# Mutations in an antibody Fv against an archaeal AsnC family regulator

A glutamate on a target loop, held by a heavy-chain arginine and a backbone hydrogen bond, marks this site. The target is an AsnC family transcriptional regulator, or possibly one domain of it, from unclassified Candidatus Bathyarchaeota. All structures and outcomes here come from computed predictions, not measurements.

Target: MAVFAYIFLTVTSGSERDVCEKLSNYEEIVELNEVYGEYDVILGVQVEELESLDRFITEEVRSIPNVILTYTMIVARRCK

Starting Fv: VH: QVQLVQSGAEVKKPGASVKVSCKASGYDFTRSVIHWVRQAPGQGLEWMGNISHNEVYTNYAEKFKNRVTMTRDTSISTAYMELSRLRSDDTAVYYCARFSTLDKTHYWGQGTLVTVSS VL: DIVMTQSPLSLPVTPGEPASISCRSSQNLQGKNGINYLEWYLQKPGQSPQLLIYKASNRVSGVPDRFSGSGSGTDFTLKISRVEAEDVGVYYCFQTITHTFTFGQGTKVEIK

In silico complex, binder last:
């Protein structure tokens, strides 16, 4: 069963475009947006299982230059 | 089974353009990031760029960014690479590829030979 | 774009001998979590490139343990402890730390 999550990032000021360009290389990211507000970038991520989600966040997202913080919300059920 | 099948070989004159296609099957193309890599005869691999699954992002190597355009048509599961203002040193085999981050299984098209000669 | 420089570019070996290939990058390939975004590929004659090593030192499943990767930052090494005939081909290092990727020039390993 596929796992879907939203990951909210804060990044170094001014690096939003660079971070998004790097993130665009990942097939796991199905939605990628710069946003206004408390966070700088929102990802929609889809993987096959929860262990894969944890590995992707830890090994690929958090290690990207200029990513400061990540906050993860795992989707319990899709309403649409 | 995941497959990337490319269009056939092409012969072009200097100054022309070429558009190579890459048709994907055996997986959900809507999430695919397609990379393009070329290899001139007897030479090494050159990464040219990629296109994201929703076409919002393209990443081009500096060497090619002024001459290459990568596009896709999701309705037919096909990615395209167009290289313009061809020169003789653009003679190469052009590959499309899909790089898997988590399972480390990479898929390559069979290659498309583009020959640029006067 | 990050420049990847391999040494040597040609490496004739006798079967059973060790082989060592160096790769230097123009920029740091280590992310802030300590992971090095460096891969090694082998392209055997007439074949597509195959991934051998990812994140500098991790062997892909099915890759023999005679292959090992090491290094950090800007300097990386691929070692083959005992070269076999099936190992001939061109070896490439490949960086993925930025939004654009780069292959090294390749190291041709051949039996002498």
């Amino acid at each position: 069963m596929a796992v879907f999550a939203y990951i909210f990032l804060t990044v170094t000021s001014g690096s939003e475009r660079d971070v998004c360009e790097k993130l665009s290389n990942y097939e796991e990211i199905v939605e990628l947006n710069e946003v206004y507000g408390e966070y700088d970038v929102i990802l929609g991520v889809q993987v096959e299982e929860l262990e894969s989600l944890d590995r992707f966040i830890t090994e690929e997202v958090r290690s990207i230059p200029n990513v400061i913080l990540t906050y993860t919300m795992i989707v319990a059920r899709r309403c649409k | 089974q995941v497959q990337l099948v490319q269009s056939g070989a092409e012969v072009k004159k200097p100054g022309a353009s070429v558009k190579v296609s890459c048709k994907a099957s055996g997986y959900d193309f809507t999430r695919s990031v397609i990379h393009w890599v070329r290899q001139a005869p007897g030479q090494g691999l050159e990464w040219m760029g990629n296109i994201s699954h929703n076409e919002v992002y393209t990443n081009y190597a500096e060497k090619f960014k002024n001459r290459v355009t990568m596009t896709r048509d999701t309705s037919i599961s096909t990615a395209y690479m167009e290289l313009s203002r061809l020169r003789s040193d653009d003679t190469a085999v052009y590959y499309c590829a899909r790089f898997s981050t988590l399972d480390k299984t990479h898929y390559w098209g069979q290659g498309t030979l583009v020959t640029v000669s006067s | 774009d990050i420049v990847m420089t391999q040494s040597p570019l040609s490496l004739p070996v006798t079967p059973g001998e060790p082989a060592s290939i160096s790769c230097r990058s123009s920029q740091n390939l280590q992310g802030k979590n300590g992971i090095n975004y460096l891969e090694w590929y082998l392209q055997k004659p007439g074949q597509s490139p195959q991934l051998l090593i990812y994140k500098a030192s991790n062997r892909v499943s099915g890759v023999p343990d005679r292959f090992s990767g090491s290094g950090s930052g800007t300097d990386f090494t691929l070692k083959i402890s005992r070269v076999e005939a099936e190992d001939v081909g061109v070896y490439y290092c490949f960086q993925t730390i930025t939004h654009t990727f780069t292959f090294g020039q390749g190291t041709k390993v051949e039996i002498k």

Numbering is sequential along each chain. Residues marked heavy or light belong to the binder, and all others, such as that glutamate, Glu27, to the target. Each variant is made from and compared with the reference, the best design so far, which is initially the starting Fv.

## Heavy N59Y + T101I

Heavy Asn59 hydrogen-bonds to Ser24, and heavy Thr101 rests against Tyr26 and Glu60. After both mutations, the binder is predicted to hold the target more loosely than the reference does.

Heavy Tyr59 lies against Glu21, and heavy Ile101 against Asn25 and Tyr26. Heavy Asp103 gains a salt bridge to Arg55 but comes close to the like-charged Glu28. That repulsion or the lost Ser24 bond may explain the decline.

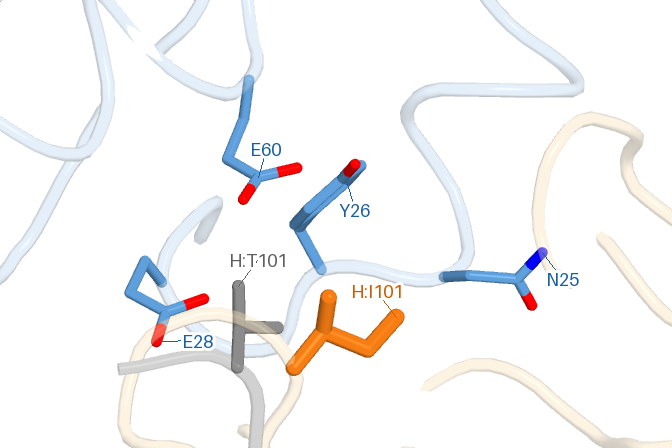
Heavy T101I beside Asn25, Tyr26, Glu28 and Glu60, with the old side chain gray, the new one orange and target residues blue. These views use one predicted model apiece and draw its polar contacts as dashes; the description keeps to bonds found in a majority of the models.

## Heavy S32Y + H53L

Heavy Ser32 grazes Glu27, while heavy His53 bonds to the backbone of Ile29 and Val30 and leans on Val30. The predicted outcome for binding is a steep decline.

The complex cannot be modelled reliably. Leucine cannot make histidine's side-chain hydrogen bonds, and tyrosine may crowd the Glu27 loop, but neither effect is isolated.

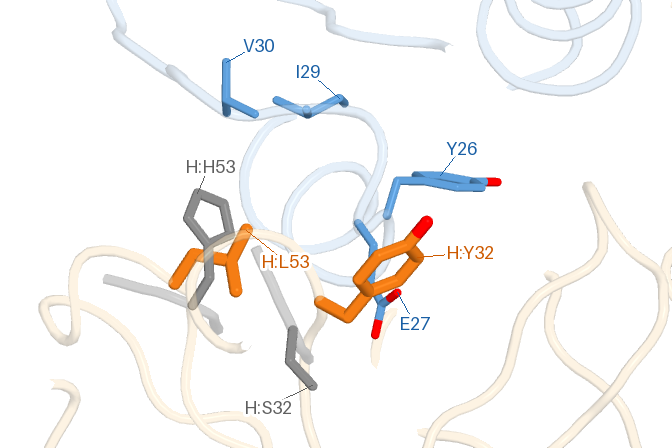
Heavy H53L and S32Y laid onto the reference pose near Tyr26, Glu27, Ile29 and Val30.

## Light N33I + T96A

Light Asn33 bonds to the Thr58 backbone and touches Ser63, and light Thr96 makes a backbone hydrogen bond to Lys22. The pair is predicted to preserve affinity, and the reference stays.

Light Ile33 keeps only the Ser63 contact, so the Thr58 bond seems dispensable. Light Ala96 still bonds to Lys22, as suits a main-chain interaction.

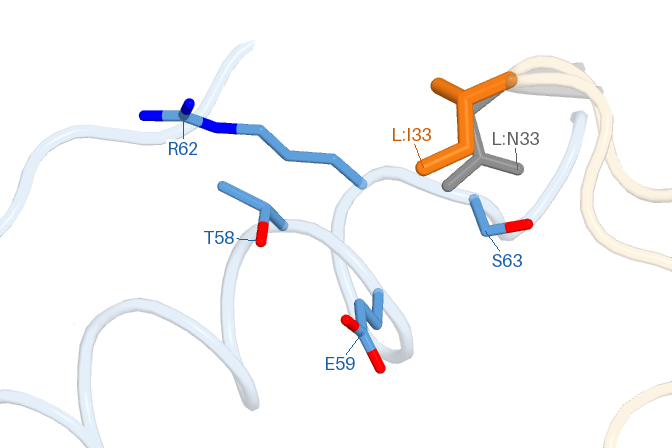
Light N33I beside Thr58, Glu59, Arg62 and Ser63.

## Heavy R31M + Y57W

Heavy Arg31 touches Val30, and heavy Tyr57 covers Cys20, Ser24 and Leu32. With these mutations in place, the binder is expected to bind far worse.

No dependable pose emerges. Tryptophan may be too bulky here, though losing a positive charge near an acidic surface could also contribute.

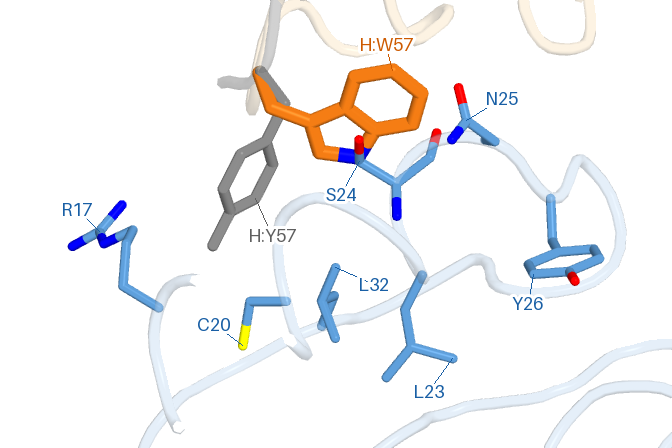
Heavy Y57W laid onto the reference pose near Cys20, Ser24 and Leu32.

## Heavy Y57W + L102F

Heavy Tyr57 sits on Cys20, Ser24 and Leu32, and heavy Leu102 on Glu28. With both enlarged, the modelled hold on the target is far looser.

Again the binder finds no convincing placement. Tryptophan is the mutation shared with the previous variant, making it the likelier cause.

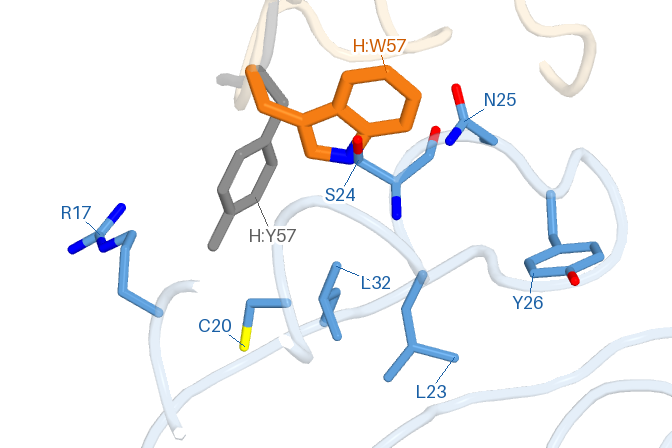
Heavy Y57W laid onto the reference pose among Cys20, Leu23, Ser24 and Leu32.

## Heavy N59D + light I35L

Heavy Asn59 bonds to Ser24, and light Ile35 contacts Glu59. The result is a decline in predicted binding.

Heavy Asp59 loses the bond and brings a negative charge near Glu21, which probably repels it. Light Leu35 still touches Glu59, but the salt bridge from light Lys55 to Glu59 disappears, as does the backbone bond from light His99 to Asn25.

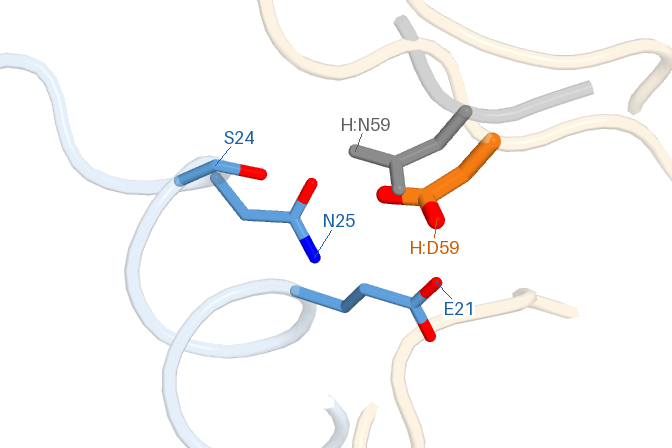
Heavy N59D beside Glu21, Ser24 and Asn25.

## Heavy Y57W + L102F + light I97F

Heavy Tyr57 covers the Leu32 patch, heavy Leu102 touches Glu28, and light Ile97 only brushes Lys22. Together the mutations are predicted to reduce affinity.

The Fv docks differently. Heavy Trp57 bonds to Tyr26 and lies among Lys22, Ser63, Ile64 and Pro65, heavy Phe102 meets Glu51, and light Phe97 makes a backbone bond to Arg62. The move is consistent with tryptophan fitting the original site poorly, and reveals little about either phenylalanine there.

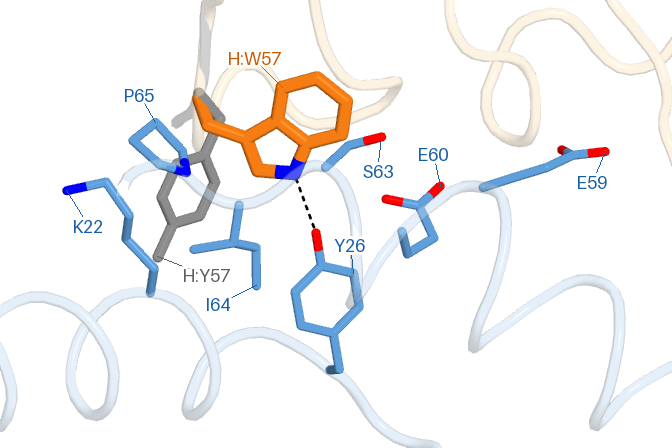
Heavy Y57W near Lys22, Tyr26, Ser63, Ile64 and Pro65, with the old binder laid onto the new pose.

## Heavy V33D + Y57G

Heavy Val33 presses against Glu27 and bonds to it through the backbone, while heavy Tyr57 covers the Leu32 patch. This variant is expected to bind far worse.

No reliable complex is found. Aspartate would put a like charge beside Glu27, and glycine leaves no side chain for the patch, so either could be responsible.

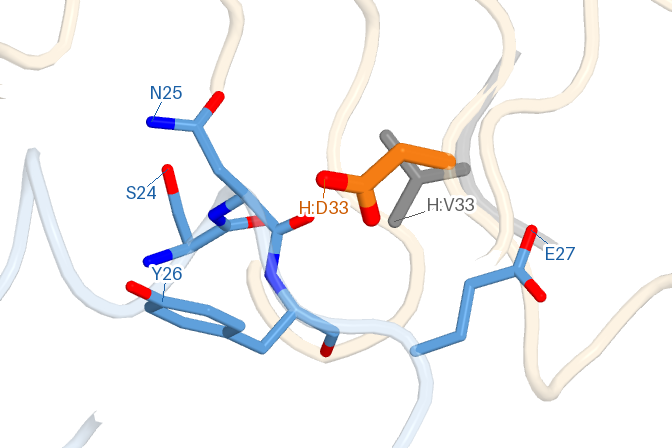
Heavy V33D laid onto the reference pose near Ser24, Asn25, Tyr26 and Glu27.

## Heavy S52T + H53I + Y57K

Heavy Ser52 skims Ser24, heavy His53 bonds to the Ile29 and Val30 backbone, and heavy Tyr57 covers the Leu32 patch. After these mutations, the predicted hold is about as tight, and the reference stays.

Heavy Thr52 bonds to the Ser24 backbone, heavy Ile53 has no lasting contact, and heavy Lys57 touches Ser24. Light-chain contacts around Glu59 and Ser63 also rearrange. The histidine and tyrosine thus appear replaceable, perhaps with the new bond compensating.

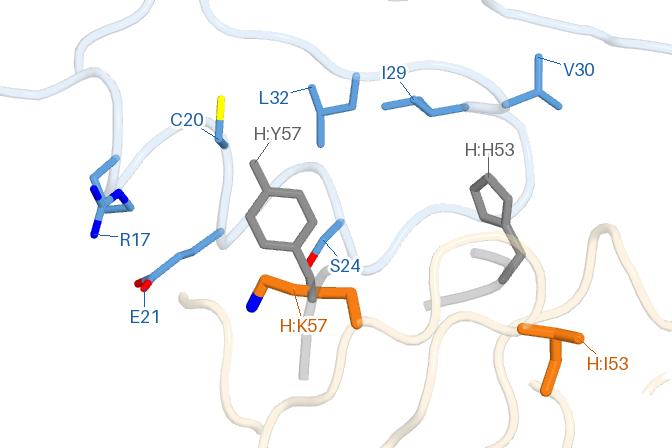
Heavy Y57K and H53I near Cys20, Ser24, Ile29, Val30 and Leu32.

## Heavy L102F + light Y37R

Heavy Leu102 touches Glu28, while light Tyr37 bonds to the Glu59 backbone and to Ser63, which it also rests on. Predicted binding improves, and this variant becomes the reference.

Heavy Phe102 spreads across Glu28, Ser52, Arg55 and Phe56, though heavy Thr101 leaves Tyr26. Light Arg37 keeps the Glu59 bond and adds a salt bridge to Glu60. Broader packing and a complementary charge could both contribute.

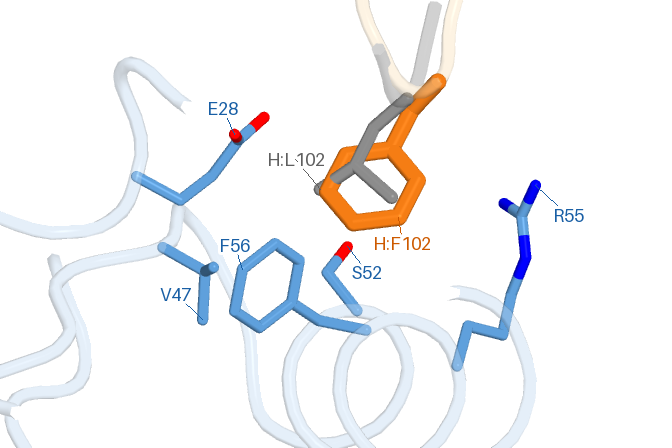
Heavy L102F beside Glu28, Ser52, Arg55 and Phe56.

## Heavy N59D + F102N

Heavy Asn59 now bonds to Ser24 and Asn25, and heavy Phe102 covers Glu28, Ser52, Arg55 and Phe56. The pair is predicted to reduce affinity sharply.

Heavy Asp59 again sits near Glu21, and the small, polar heavy Asn102 hardly reaches the surface the ring covered. The drop exceeds that of the earlier N59D variant, suggesting that the ring matters, although the backgrounds differ.

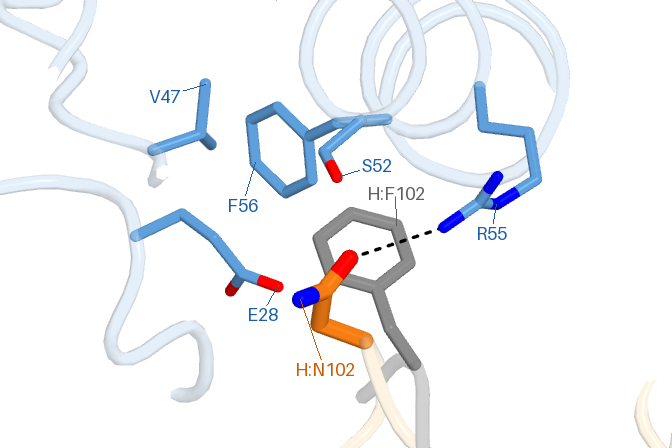
Heavy F102N beside Glu28, Ser52, Arg55 and Phe56.

## Heavy T101L + light K32N + I97F

Heavy Thr101 bonds to Glu28 and touches Glu60. Light Lys32 bonds to the backbone of Ser63 and Val67, and light Ile97 brushes Lys22. This variant is expected to bind better and becomes the reference.

Heavy Leu101 settles against Asn25 and Tyr26. Light Asn32 keeps the Ser63 backbone bond, packs there and bonds to the Ile64 backbone, while light Phe97 rests on Pro65. Aromatic rings often pair well with proline, but credit cannot be divided. Heavy Ile101 reached the same residues as the leucine in a weaker variant, so that contact alone guarantees nothing.

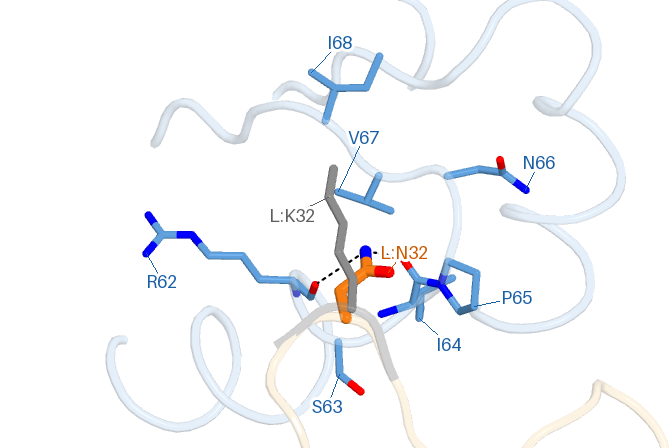
Light K32N beside Ser63, Ile64, Pro65 and Val67.

## Light R37K + T98L

Light Arg37 pairs with Glu60 and bonds to Ser63 and the Glu59 backbone. Light Thr98 grazes Lys22 and Asn25. After both mutations, the modelled hold is about as tight, and the reference stays.

Light Lys37 retains the salt bridge and Glu59 bond, suggesting that either basic residue serves. Light Leu98 gains a backbone bond to Lys22, while light Asn32 loses its Ser63 and Ile64 contacts.

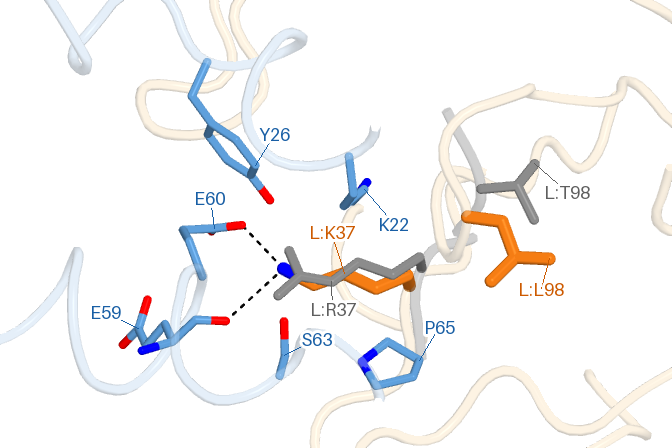
Light R37K and T98L near Lys22, Glu59, Glu60 and Ser63.

## Heavy H53V + Y57R

Heavy His53 bonds to the Ile29 backbone and touches Val30, and heavy Tyr57 covers Cys20, Glu21, Ser24 and Leu32. Predicted binding is essentially unchanged, so the reference stays.

Heavy Val53 makes no persistent contact. Heavy Arg57 lies along Ser24 and Leu32 and bonds to the Leu32 backbone, and heavy Asn54 gains a bond to the Val30 backbone. These new bonds may offset the losses.

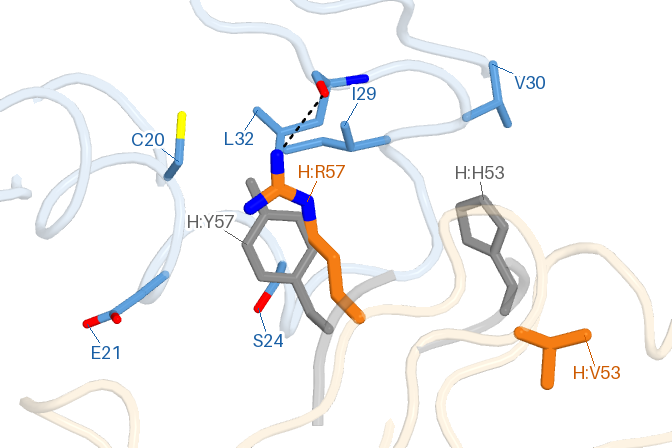
Heavy Y57R and H53V near Cys20, Ser24, Ile29, Val30 and Leu32.

## Heavy N54L + light T100P

Neither heavy Asn54 nor light Thr100 touches the target consistently. The pair is predicted to enhance affinity and becomes the reference.

Heavy Leu54 nestles against Ser24, Ile29, Val30, Glu31 and Leu32. Heavy Ser52 gains a bond to the Ser24 backbone and light Thr98 one to Lys22, while heavy His53 shifts its packing from Val30 to Glu27. Covering this partly hydrophobic surface is the likeliest benefit, though light Pro100, still out of contact, could help by stiffening its loop.

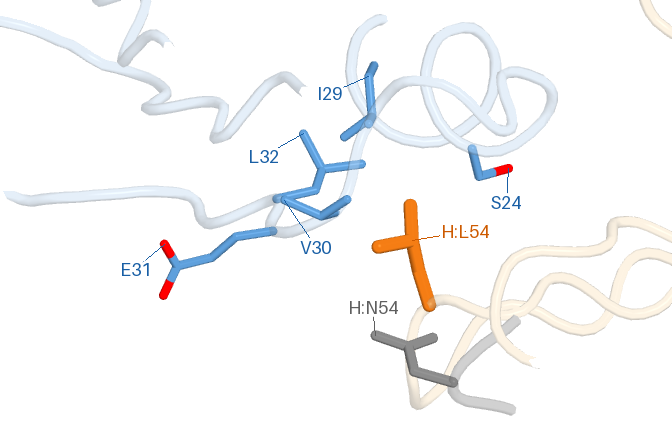
Heavy N54L beside Ser24, Ile29, Val30, Glu31 and Leu32.

## What the target wants from a binder

The best design carries heavy N54L + T101L + L102F and light K32N + Y37R + I97F + T100P. It is predicted to bind far better than the starting Fv, with a confidently modelled interface.

Final Fv: VH: QVQLVQSGAEVKKPGASVKVSCKASGYDFTRSVIHWVRQAPGQGLEWMGNISHLEVYTNYAEKFKNRVTMTRDTSISTAYMELSRLRSDDTAVYYCARFSLFDKTHYWGQGTLVTVSS VL: DIVMTQSPLSLPVTPGEPASISCRSSQNLQGNNGINRLEWYLQKPGQSPQLLIYKASNRVSGVPDRFSGSGSGTDFTLKISRVEAEDVGVYYCFQTFTHPFTFGQGTKVEIK

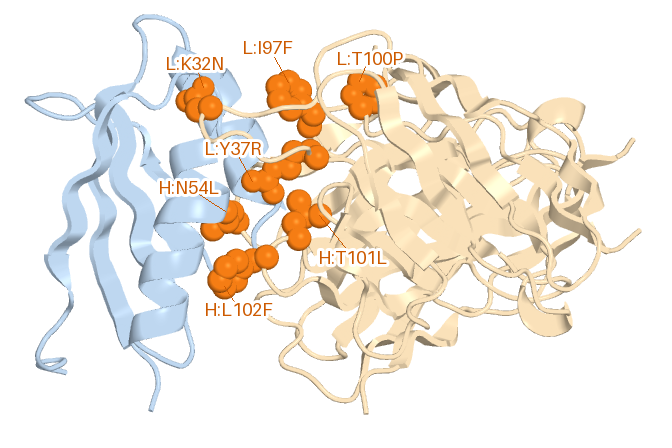
The whole final complex, with the target pale blue, the binder pale orange and side chains that differ from the start as orange spheres.

The predictions favor positive charge opposite the target's glutamates: heavy Arg98 at Glu27, light Lys55 at Glu59 and Glu60, and arginine or lysine at light 37 for Glu60. Heavy Val33 at Glu27, and heavy Asn50 and light Phe101 at Asn25, keep their contacts in the best design.

They also favor nonpolar packing around these polar contacts: leucine at heavy 54 against Ile29 through Leu32, leucine at heavy 101 against Tyr26, and aromatic rings at heavy 102 against Arg55 and Phe56 and at light 97 against Pro65. Each arrived alongside other mutations, so its individual value is inferred. Heavy 53 tolerates isoleucine or valine when heavy 57 is lysine or arginine.

The predictions argue against aspartate at heavy 59 or heavy 33 near the target's glutamates, tyrosine at heavy 59, tryptophan or glycine at heavy 57, and a small polar residue at heavy 102. Heavy S32Y + H53L is also best avoided as a pair.